Engineer: A phenylalanine on a loop, right beside a histidine, marks the site on our target, a phospholipase/carboxylesterase/thioesterase domain-containing protein from Micrococcaceae.

The target sequence is: MHVRWSHEAPRPETDLVVFLHGFGADENDLFPLGNYFDDRFTIASVQAPKQLPQHFGGYCWFPISTTLEANVGDVRTAIVELDDWVQSVADNYRSVSLLGFSQGMAMATSLMRMRPGAYPAVVGLSGFVIESAELNDLFKDEEFTTSNQPLFWGYDPADPIVAADRIQQTGAWLRPRVNLVEKTYHGIGHGVHPQEISQFLEFLNEHV

The starting minibinder, 69 residues long, is: SKELKEAVKELIELYKKGYFKELFSKSPEDEVGLFSIKAQLDFAYIYLQQGDDERVKAVLRSVAEISKQ

In silico complex, binder last:
Amino acid sequence: MHVRWSHEAPRPETDLVVFLHGFGADENDLFPLGNYFDDRFTIASVQAPKQLPQHFGGYCWFPISTTLEANVGDVRTAIVELDDWVQSVADNYRSVSLLGFSQGMAMATSLMRMRPGAYPAVVGLSGFVIESAELNDLFKDEEFTTSNQPLFWGYDPADPIVAADRIQQTGAWLRPRVNLVEKTYHGIGHGVHPQEISQFLEFLNEHV
Amino acid sequence: SKELKEAVKELIELYKKGYFKELFSKSPEDEVGLFSIKAQLDFAYIYLQQGDDERVKAVLRSVAEISKQ
């Protein structure tokens, strides 16, 4: 995994937050959000493993269709590879939490489902969850639901990428399964609201 | 469509030239607006390659709305 770190050497007294960028971005896109975090946090911004051809360049966790559909094998490979990396660094820090934008939220929630209780807090920004019975062997959804894990989910109801039906589907899946802080923001589309930053930091400070 | 392809191309070039960075340089909150623009232009390009004109239009409307703030 290619990773951009806020601090090159491990800081075992700090709480790690792993940043997971969206489709077509890279490890530099979310990294500036780390400037809002207190120095008790260490930031790791992970570059997704699949390089996209041309234009902006950039990377994805898994290919997606215009309706955010994905090949199950690609999703499985992405989840297992990211989980392996997170576990390889987790012991160097006091705790590990996740922050995912768009497709990165789909990755973050999948990691939560693999390891109930491993992540004291997860922040999902303008994203969705993966629902596929073919991935159920990776997930511990019964234990995950019972553990009632803290999740912040922020989005714009007018998001042109994660459309209203996918937002509804994501909400219906999350609300009975996590300790959800659900926030709506207007005027950001597929993005991050300035007020959202202070609100997810308050959430992180409460649970980490 | 050809019109949507040119509109997306123009906005991507404006982004690369720093137009949105200049537009949003007034406060830390403006920096988050720049992130939102980049993310949406990335998807607009993908939707163009897939011929999904309706999603391209939705993205362009969203970009216009963000740019007013």
């Amino acid at each position: 995994m290619h990773v951009r770190w806020s601090h090159e050497a491990p800081r075992p007294e700090t709480d790690l937050v792993v940043f997971l960028h969206g489709f077509g971005a890279d490890e530099n896109d979310l990294f500036p959000l780390g400037n809002y975090f207190d120095d008790r946090f260490t930031i790791a911004s992970v570059q997704a493993p699949k390089q996209l051809p041309q234009h902006f360049g950039g990377y994805c966790w898994f290919p997606i269709s215009t309706t955010l559909e994905a090949n199950v094998g690609d999703v499985r490979t992405a989840i297992v590879e990211l989980d392996d990396w997170v576990q390889s660094v987790a012991d160097n820090y006091r705790s590990v939490s996740l922050l995912g934008f768009s497709q990165g939220m789909a990755m973050a929630t999948s990691l939560m489902r693999m390891r109930p209780g491993a992540y004291p807090a997860v922040v999902g920004l303008s994203g969705f969850v993966i629902e596929s019975a073919e991935l159920n062997d990776l997930f511990k959804d019964e234990e995950f639901t019972t553990s009632n894990q803290p999740l912040f989910w922020g989005y714009d109801p007018a998001d042109p990428i994660v459309a209203a039906d996918r937002i509804q589907q994501t909400g219906a899946w999350l609300r009975p399964r996590v300790n959800l802080v659900e926030k709506t923001y207007h005027g950001i589309g597929h993005g991050v609201h300035p007020q959202e930053i202070s609100q997810f930091l308050e959430f992180l400070n409460e649970h980490v | 469509s050809k019109e949507l392809k040119e509109a997306v191309k123009e906005l991507i070039e404006l982004y690369k030239k720093g137009y949105f960075k200049e537009l949003f340089s007034k406060s830390p909150e403006d920096e988050v607006g720049l992130f939102s623009i980049k993310a949406q232009l990335d998807f607009a390009y993908i939707y163009l390659q897939q011929g999904d004109d309706e999603r391209v239009k939705a993205v362009l409307r969203s970009v216009a709305e963000i740019s007013k703030q």

Analyst: That is target Phe56, which meets binder helices 1 and 3. Helix 3 supplies most of the interface, while helix 4 reaches target Thr66, Pro160 and Ile188. All structures and outcomes here are computed predictions, and real binding may differ. Each variant is built on the best design so far, the baseline, and compared with it.

Engineer: Should p.Val32Glu/p.Leu41Met/p.Gln50Lys/p.Arg55Leu be avoided?

Analyst: Yes, predicted binding drops sharply. In the baseline, binder Val32 rests against target Val192, His193 and Pro194, binder Leu41 meets target Phe56, and binder Gln50 and Arg55 engage target Thr66. The variant cannot be placed reliably, so its contacts are unknown. A charge in valine's largely nonpolar niche may be costly, but any of these mutations could contribute.

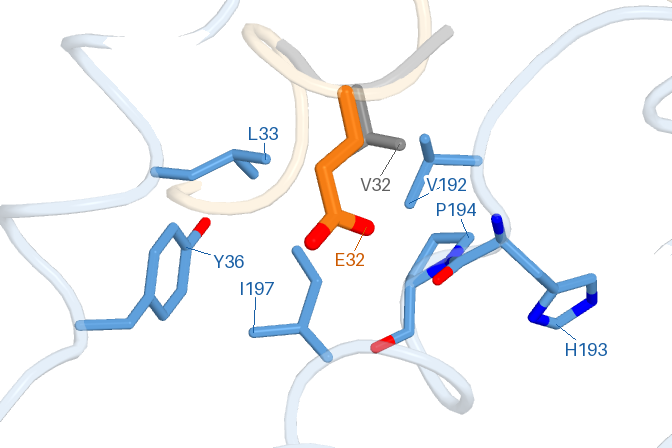
Binder p.Val32Glu, overlaid on the earlier pose, with the old side chain gray, the new one orange and target residues including Val192, His193 and Pro194 blue. The close-ups each come from a single predicted structure, whose polar contacts are dashed; only those that persist from model to model count as bonds in the text.

Engineer: Where does p.Phe35His stand relative to the baseline?

Analyst: Behind it in predicted binding. Binder Phe35, on helix 3, lies against target Asp29, Leu30, Phe101 and Val192. Histidine keeps target Phe101 and hydrogen-bonds to Asp29, but lets go of Leu30 and Val192. The polar bond apparently cannot repay the lost hydrophobic packing.

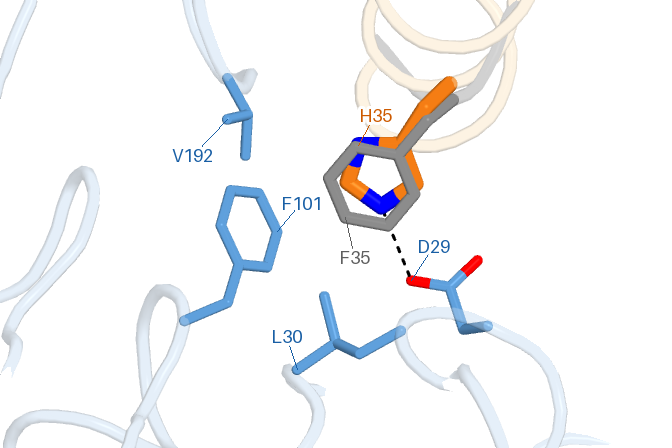
Binder p.Phe35His among target Asp29, Leu30, Phe101 and Val192.

Engineer: Would p.Glu31Lys/p.Ser62Asp be expected to raise or lower binding?

Analyst: Lower it, most likely, and by a lot. Binder Glu31 on helix 3 only grazes target Pro32, while binder Ser62 on helix 4 sits against target Pro160. No dependable arrangement emerges for the variant. Aspartate may be hard to accommodate against proline, but its effect cannot be separated from the charge reversal.

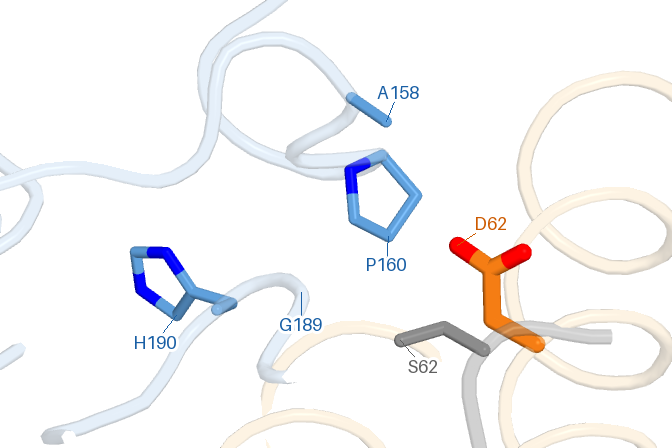
Binder p.Ser62Asp near target Ala158, Pro160, Gly189 and His190.

Engineer: Tell me plainly whether p.Tyr47Met/p.Asp52Gln helps or harms binding.

Analyst: Neither, really, in the prediction, so the baseline stays. Methionine at binder position 47 covers target Thr66 and Ile161, as tyrosine does. Binder Gln52, in a loop, hydrogen-bonds to target Thr66 where aspartate simply rests against it, and binder Gln50 bonds there too. Lost packing on target His190 and Pro160 may offset those gains.

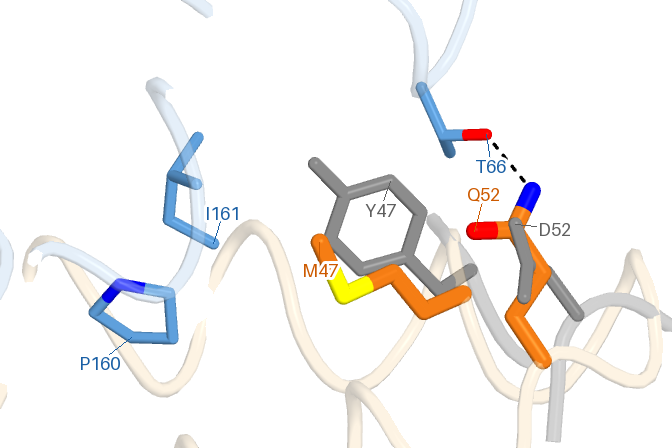
Binder p.Tyr47Met/p.Asp52Gln beside target Thr66, Pro160 and Ile161.

Engineer: Does p.Ser62Met/p.Gln69His leave binding unchanged?

Analyst: No, modelled binding goes down. Binder position 62 trades target Pro160 for Ile188 and Gly189, and the binder's terminal residue loses its faint touch on target Gly187. Binder Gln40 gains a hydrogen bond to the backbone of target His190, so the contacts do not readily explain the decline.

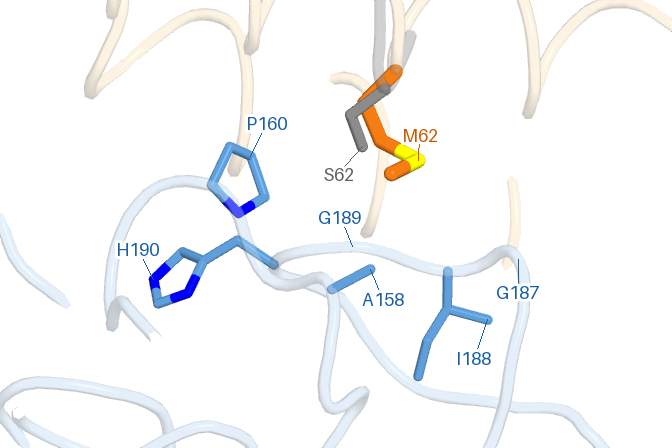
Binder p.Ser62Met with target Pro160, Ile188 and Gly189.

Engineer: Does p.Lys38Ala/p.Asp42Asn lose or gain affinity?

Analyst: It loses predicted affinity. On helix 3, binder Lys38 forms a salt bridge with target Asp29, while binder Asp42 puts a like charge near that same aspartate. Asparagine removes the repulsion, keeps target Phe56 and adds Gly24, but alanine gives up the bridge. Losing the lysine plausibly outweighs the relief.

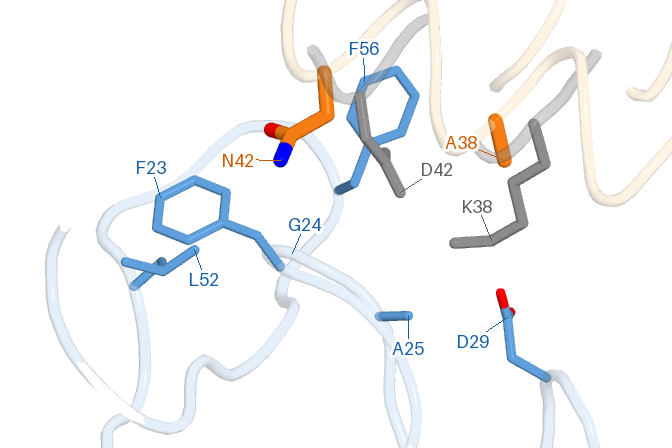
Binder p.Lys38Ala/p.Asp42Asn near target Gly24, Asp29 and Phe56.

Engineer: Should p.Ser36Gly/p.Tyr47Phe be avoided?

Analyst: No, it boosts predicted binding and becomes the baseline. Binder Ser36 gives up its hydrogen bond to the backbone of target Val192, and binder Phe47 only brushes target Pro160 and Ile161, where tyrosine leans on Thr66 and Ile161. Elsewhere, binder Lys38 gains a bond to the backbone of target Phe56, and binder Gln40 reaches target Ile161, though other packing disappears. Helix 3 may settle differently, but the contacts offer no clear explanation.

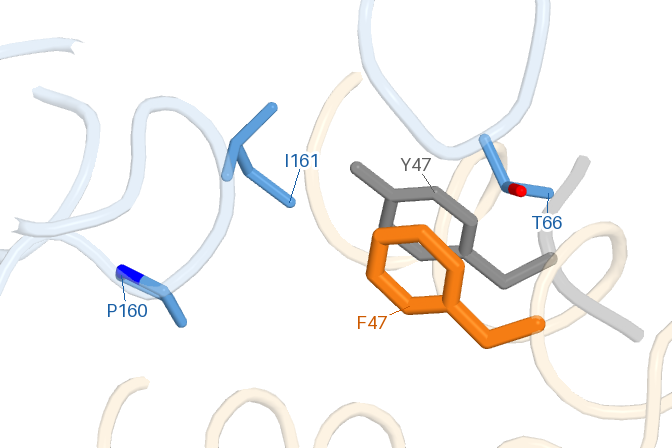
Binder p.Tyr47Phe beside target Thr66, Pro160 and Ile161.

Engineer: Where does p.Lys38Thr/p.Asp42Gly stand against this baseline?

Analyst: Behind it, as computed. Binder Lys38 now hydrogen-bonds to the target backbone at Gly24, Phe56 and Gly57, which threonine seems too short to do. Binder Gly42 swaps aspartate's packing on target Phe56 for a backbone bond to target His55, and glycine may also loosen the helix.

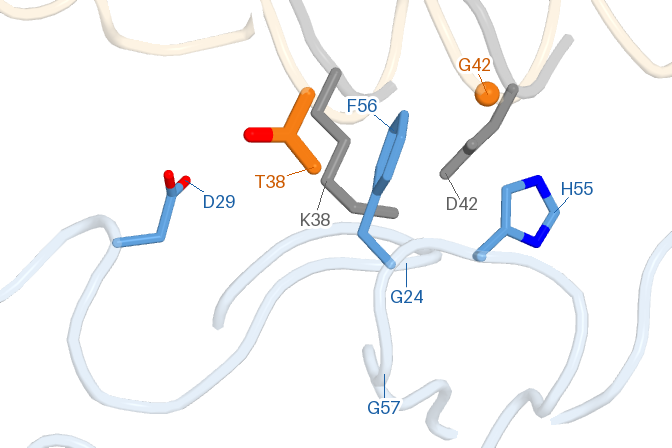
Binder p.Lys38Thr/p.Asp42Gly with target Gly24, His55, Phe56 and Gly57.

Engineer: Would p.Pro28Asp/p.Asp42Pro/p.Tyr45Ala/p.Ile66Ala be expected to raise or lower binding?

Analyst: Lower it, most likely. The alanines strip away most of binder Tyr45's contact with target His55 and Phe56, along with binder Ile66's hold on target Ile188. Binder position 28 loses a glancing contact with target Tyr36. Binder position 42 moves from target Phe56 to Phe23 and Gly24, but proline lacks a backbone amide hydrogen and could distort helix 3.

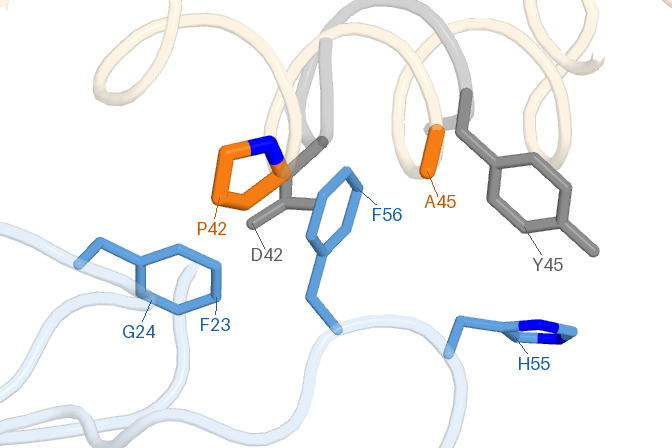
Binder p.Asp42Pro/p.Tyr45Ala near target Phe23, Gly24, His55 and Phe56.

Engineer: Tell me plainly whether p.Gly33Tyr helps or harms.

Analyst: It helps predicted binding and is carried forward. Binder Gly33, on helix 3, has no lasting contact, whereas tyrosine reaches target Ile188 and Pro194. Binder Ala39 also regains target Phe101, although binder Lys38 loses its bond to target Phe56. This mutation stands alone, so it earns the credit, probably because the ring covers nonpolar surface that glycine cannot reach.

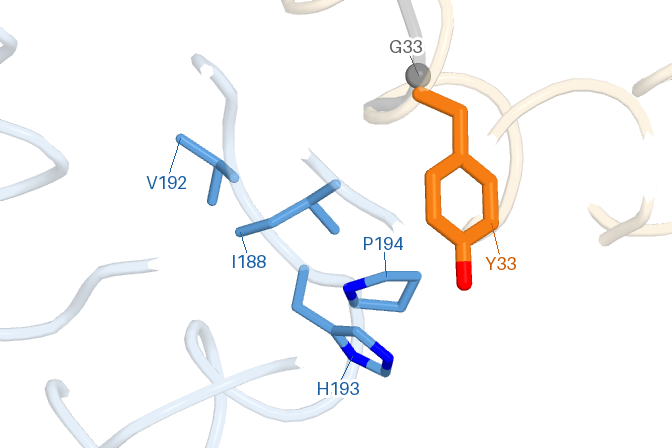
Binder p.Gly33Tyr beside target Ile188, Val192, His193 and Pro194.

Engineer: Does p.Phe35Ile/p.Arg55Ile leave binding unchanged?

Analyst: No, computed binding goes up, making this the baseline. Binder Ile35 keeps target Leu30, Phe101 and Val192 and exchanges Asp29 for Leu33, giving it wholly hydrophobic partners. On helix 4, binder Ile55 rests on target Thr66, surrendering arginine's bonds to the target backbone at Thr66, Pro160 and Ile161. A better fit at binder position 35 is plausible, though the pair does not isolate it.

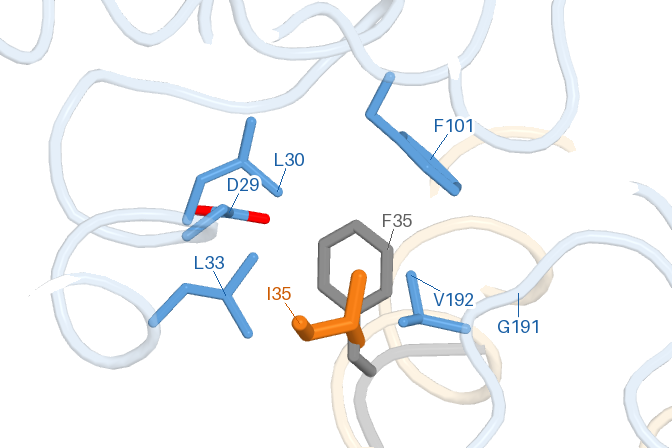
Binder p.Phe35Ile among target Leu30, Leu33, Phe101 and Val192.

Engineer: Does p.Ile12Arg/p.Phe47Tyr/p.Leu48Ala/p.Ile55Arg lose or gain affinity?

Analyst: It gains predicted affinity and takes over as the baseline. On helix 1, binder Arg12 replaces isoleucine's packing against target Phe56 with a hydrogen bond to its backbone. Binder Phe47, by now against target Phe23, Ile64, Ser65 and Thr66, reverts to a tyrosine on Thr66 and Ile161. Binder Arg55 again bonds to the backbone of target Thr66, while binder position 48 has no stable contact either way.

The backbones of binder Pro28 and Glu29 also bond to target Tyr36, although binder Lys38 loses its salt bridge. The added hydrogen bonds may anchor the edges of the interface, but no single mutation can claim the gain.

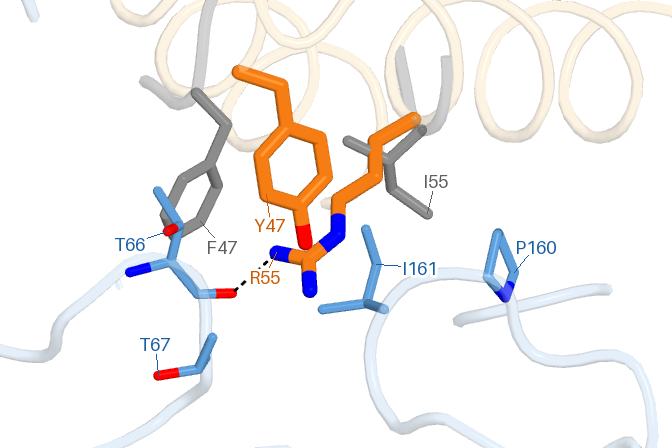
Binder p.Phe47Tyr/p.Ile55Arg near target Thr66, Pro160 and Ile161, with the old binder overlaid on the new pose.

Engineer: Where does p.Ile46Leu/p.Ala58Val stand?

Analyst: Level with the baseline in predicted binding, so it is not kept. Leucine at binder position 46 meets target Phe23 and Phe56 just as isoleucine does, and binder position 58 skims target Pro160 with either side chain. The backbone bonds to target Tyr36 vanish without evident cost, suggesting they are not essential.

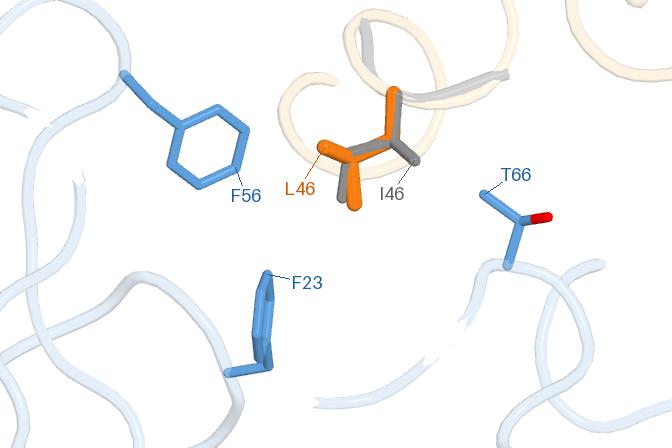
Binder p.Ile46Leu with target Phe23, Phe56 and Thr66.

Engineer: Would p.Ile35Lys/p.Ile66Gln be expected to raise or lower binding?

Analyst: Lower it, most likely, and steeply. Binder Lys35 bonds to the backbone of target Asp29 and keeps Leu30, but abandons Leu33, Phe101 and Val192. Binder Gln66 stays against target Ile188 and adds a bond to its backbone. The likelier culprit is the charge introduced at a hydrophobic patch, consistent with the histidine result there.

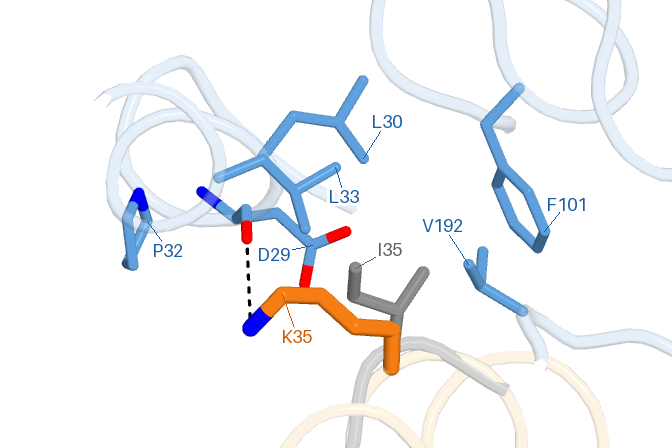
Binder p.Ile35Lys among target Asp29, Leu30, Leu33, Phe101 and Val192.

Engineer: Tell me plainly whether p.Ile35Lys/p.Ala39Ile/p.Tyr47Trp/p.Ile66Met helps or harms.

Analyst: It harms modelled binding. The binder shifts, and its Lys35 leaves the hydrophobic patch for target Asp29, while its position 39 moves from target Phe101 to Gly24. Binder Trp47 keeps target Ile161, adds Leu68 and bonds to the backbone of Thr66. Binder Met66 keeps target Ile188, adds Gly189 and pairs backbones with Gly187. These additions apparently cannot make up for the vacated patch and binder Arg12's lost bond to target Phe56.

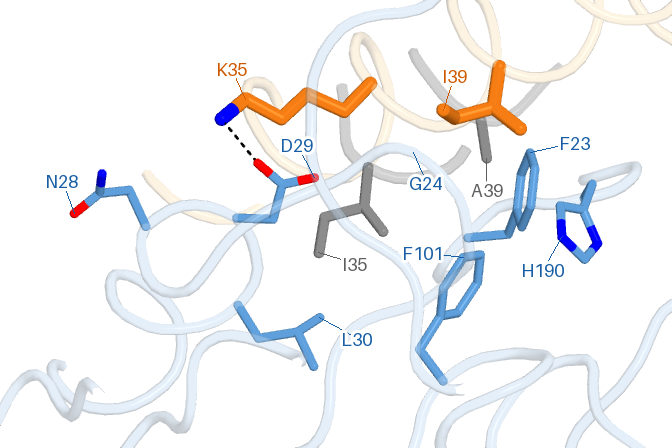
Binder p.Ile35Lys/p.Ala39Ile near target Gly24, Asp29, Leu30 and Phe101.

Engineer: Does p.Phe43Met/p.Glu65Ser leave binding unchanged?

Analyst: Yes, predicted binding is about the same, and the baseline stays. On helix 3, binder Met43 retains target Ile64 and Ile161 but loses the ring's contacts with Phe23 and Leu68. On helix 4, binder Ser65 drops glutamate's contact with target Gly187. Methionine may preserve enough hydrophobic cover, perhaps helped by binder Arg12 now lying against target Phe56.

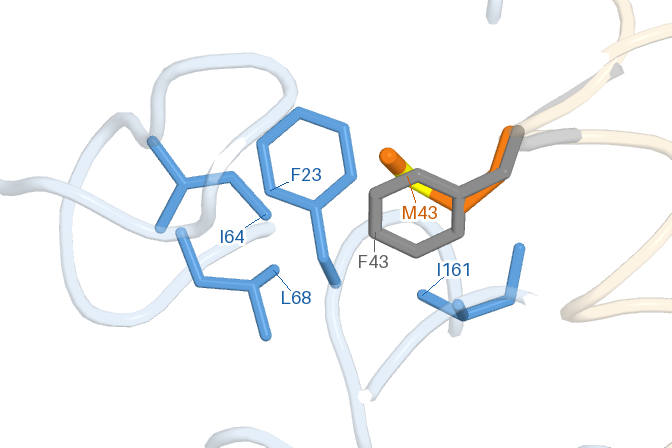
Binder p.Phe43Met with target Phe23, Ile64, Leu68 and Ile161.

Engineer: Which design comes out best overall?

Analyst: The one carrying p.Ile12Arg/p.Gly33Tyr/p.Phe35Ile/p.Ser36Gly/p.Leu48Ala, with binder Tyr47 and Arg55 back as they start. It is predicted to bind far better than the starting design, with a confidently modelled interface.

Its sequence is: SKELKEAVKELRELYKKGYFKELFSKSPEDEVYLIGIKAQLDFAYIYAQQGDDERVKAVLRSVAEISKQ

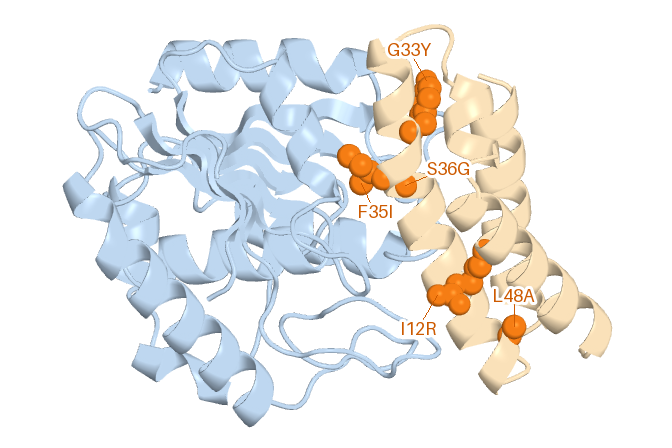
The whole final complex, with the target pale blue, the binder pale orange and side chains that differ from the start as orange spheres.

Engineer: What does this target want from a binder?

Analyst: The predictions favor a hydrophobic face on helix 3. The clearest evidence is for tyrosine at binder position 33, over target Ile188 and Pro194, and a nonpolar side chain such as isoleucine at binder position 35, against target Leu30, Leu33, Phe101 and Val192. Binder Val32, the small Ala39 and Ile66 on helix 4 extend that surface, while binder positions 43, 46 and 47 appear to tolerate some hydrophobic swaps.

Around that face, they favor long hydrogen-bond donors reaching the target's loop backbones: binder Arg12 to target Phe56, binder Lys38 to target Gly24 and, less certainly, binder Arg55 to target Thr66.

They disfavor histidine or lysine at binder position 35, even with a new hydrogen bond. On the weaker evidence of combined mutations, they also disfavor acids at binder positions 32 and 62, shortening binder Lys38, Tyr45 or Ile66, and glycine or proline at binder position 42.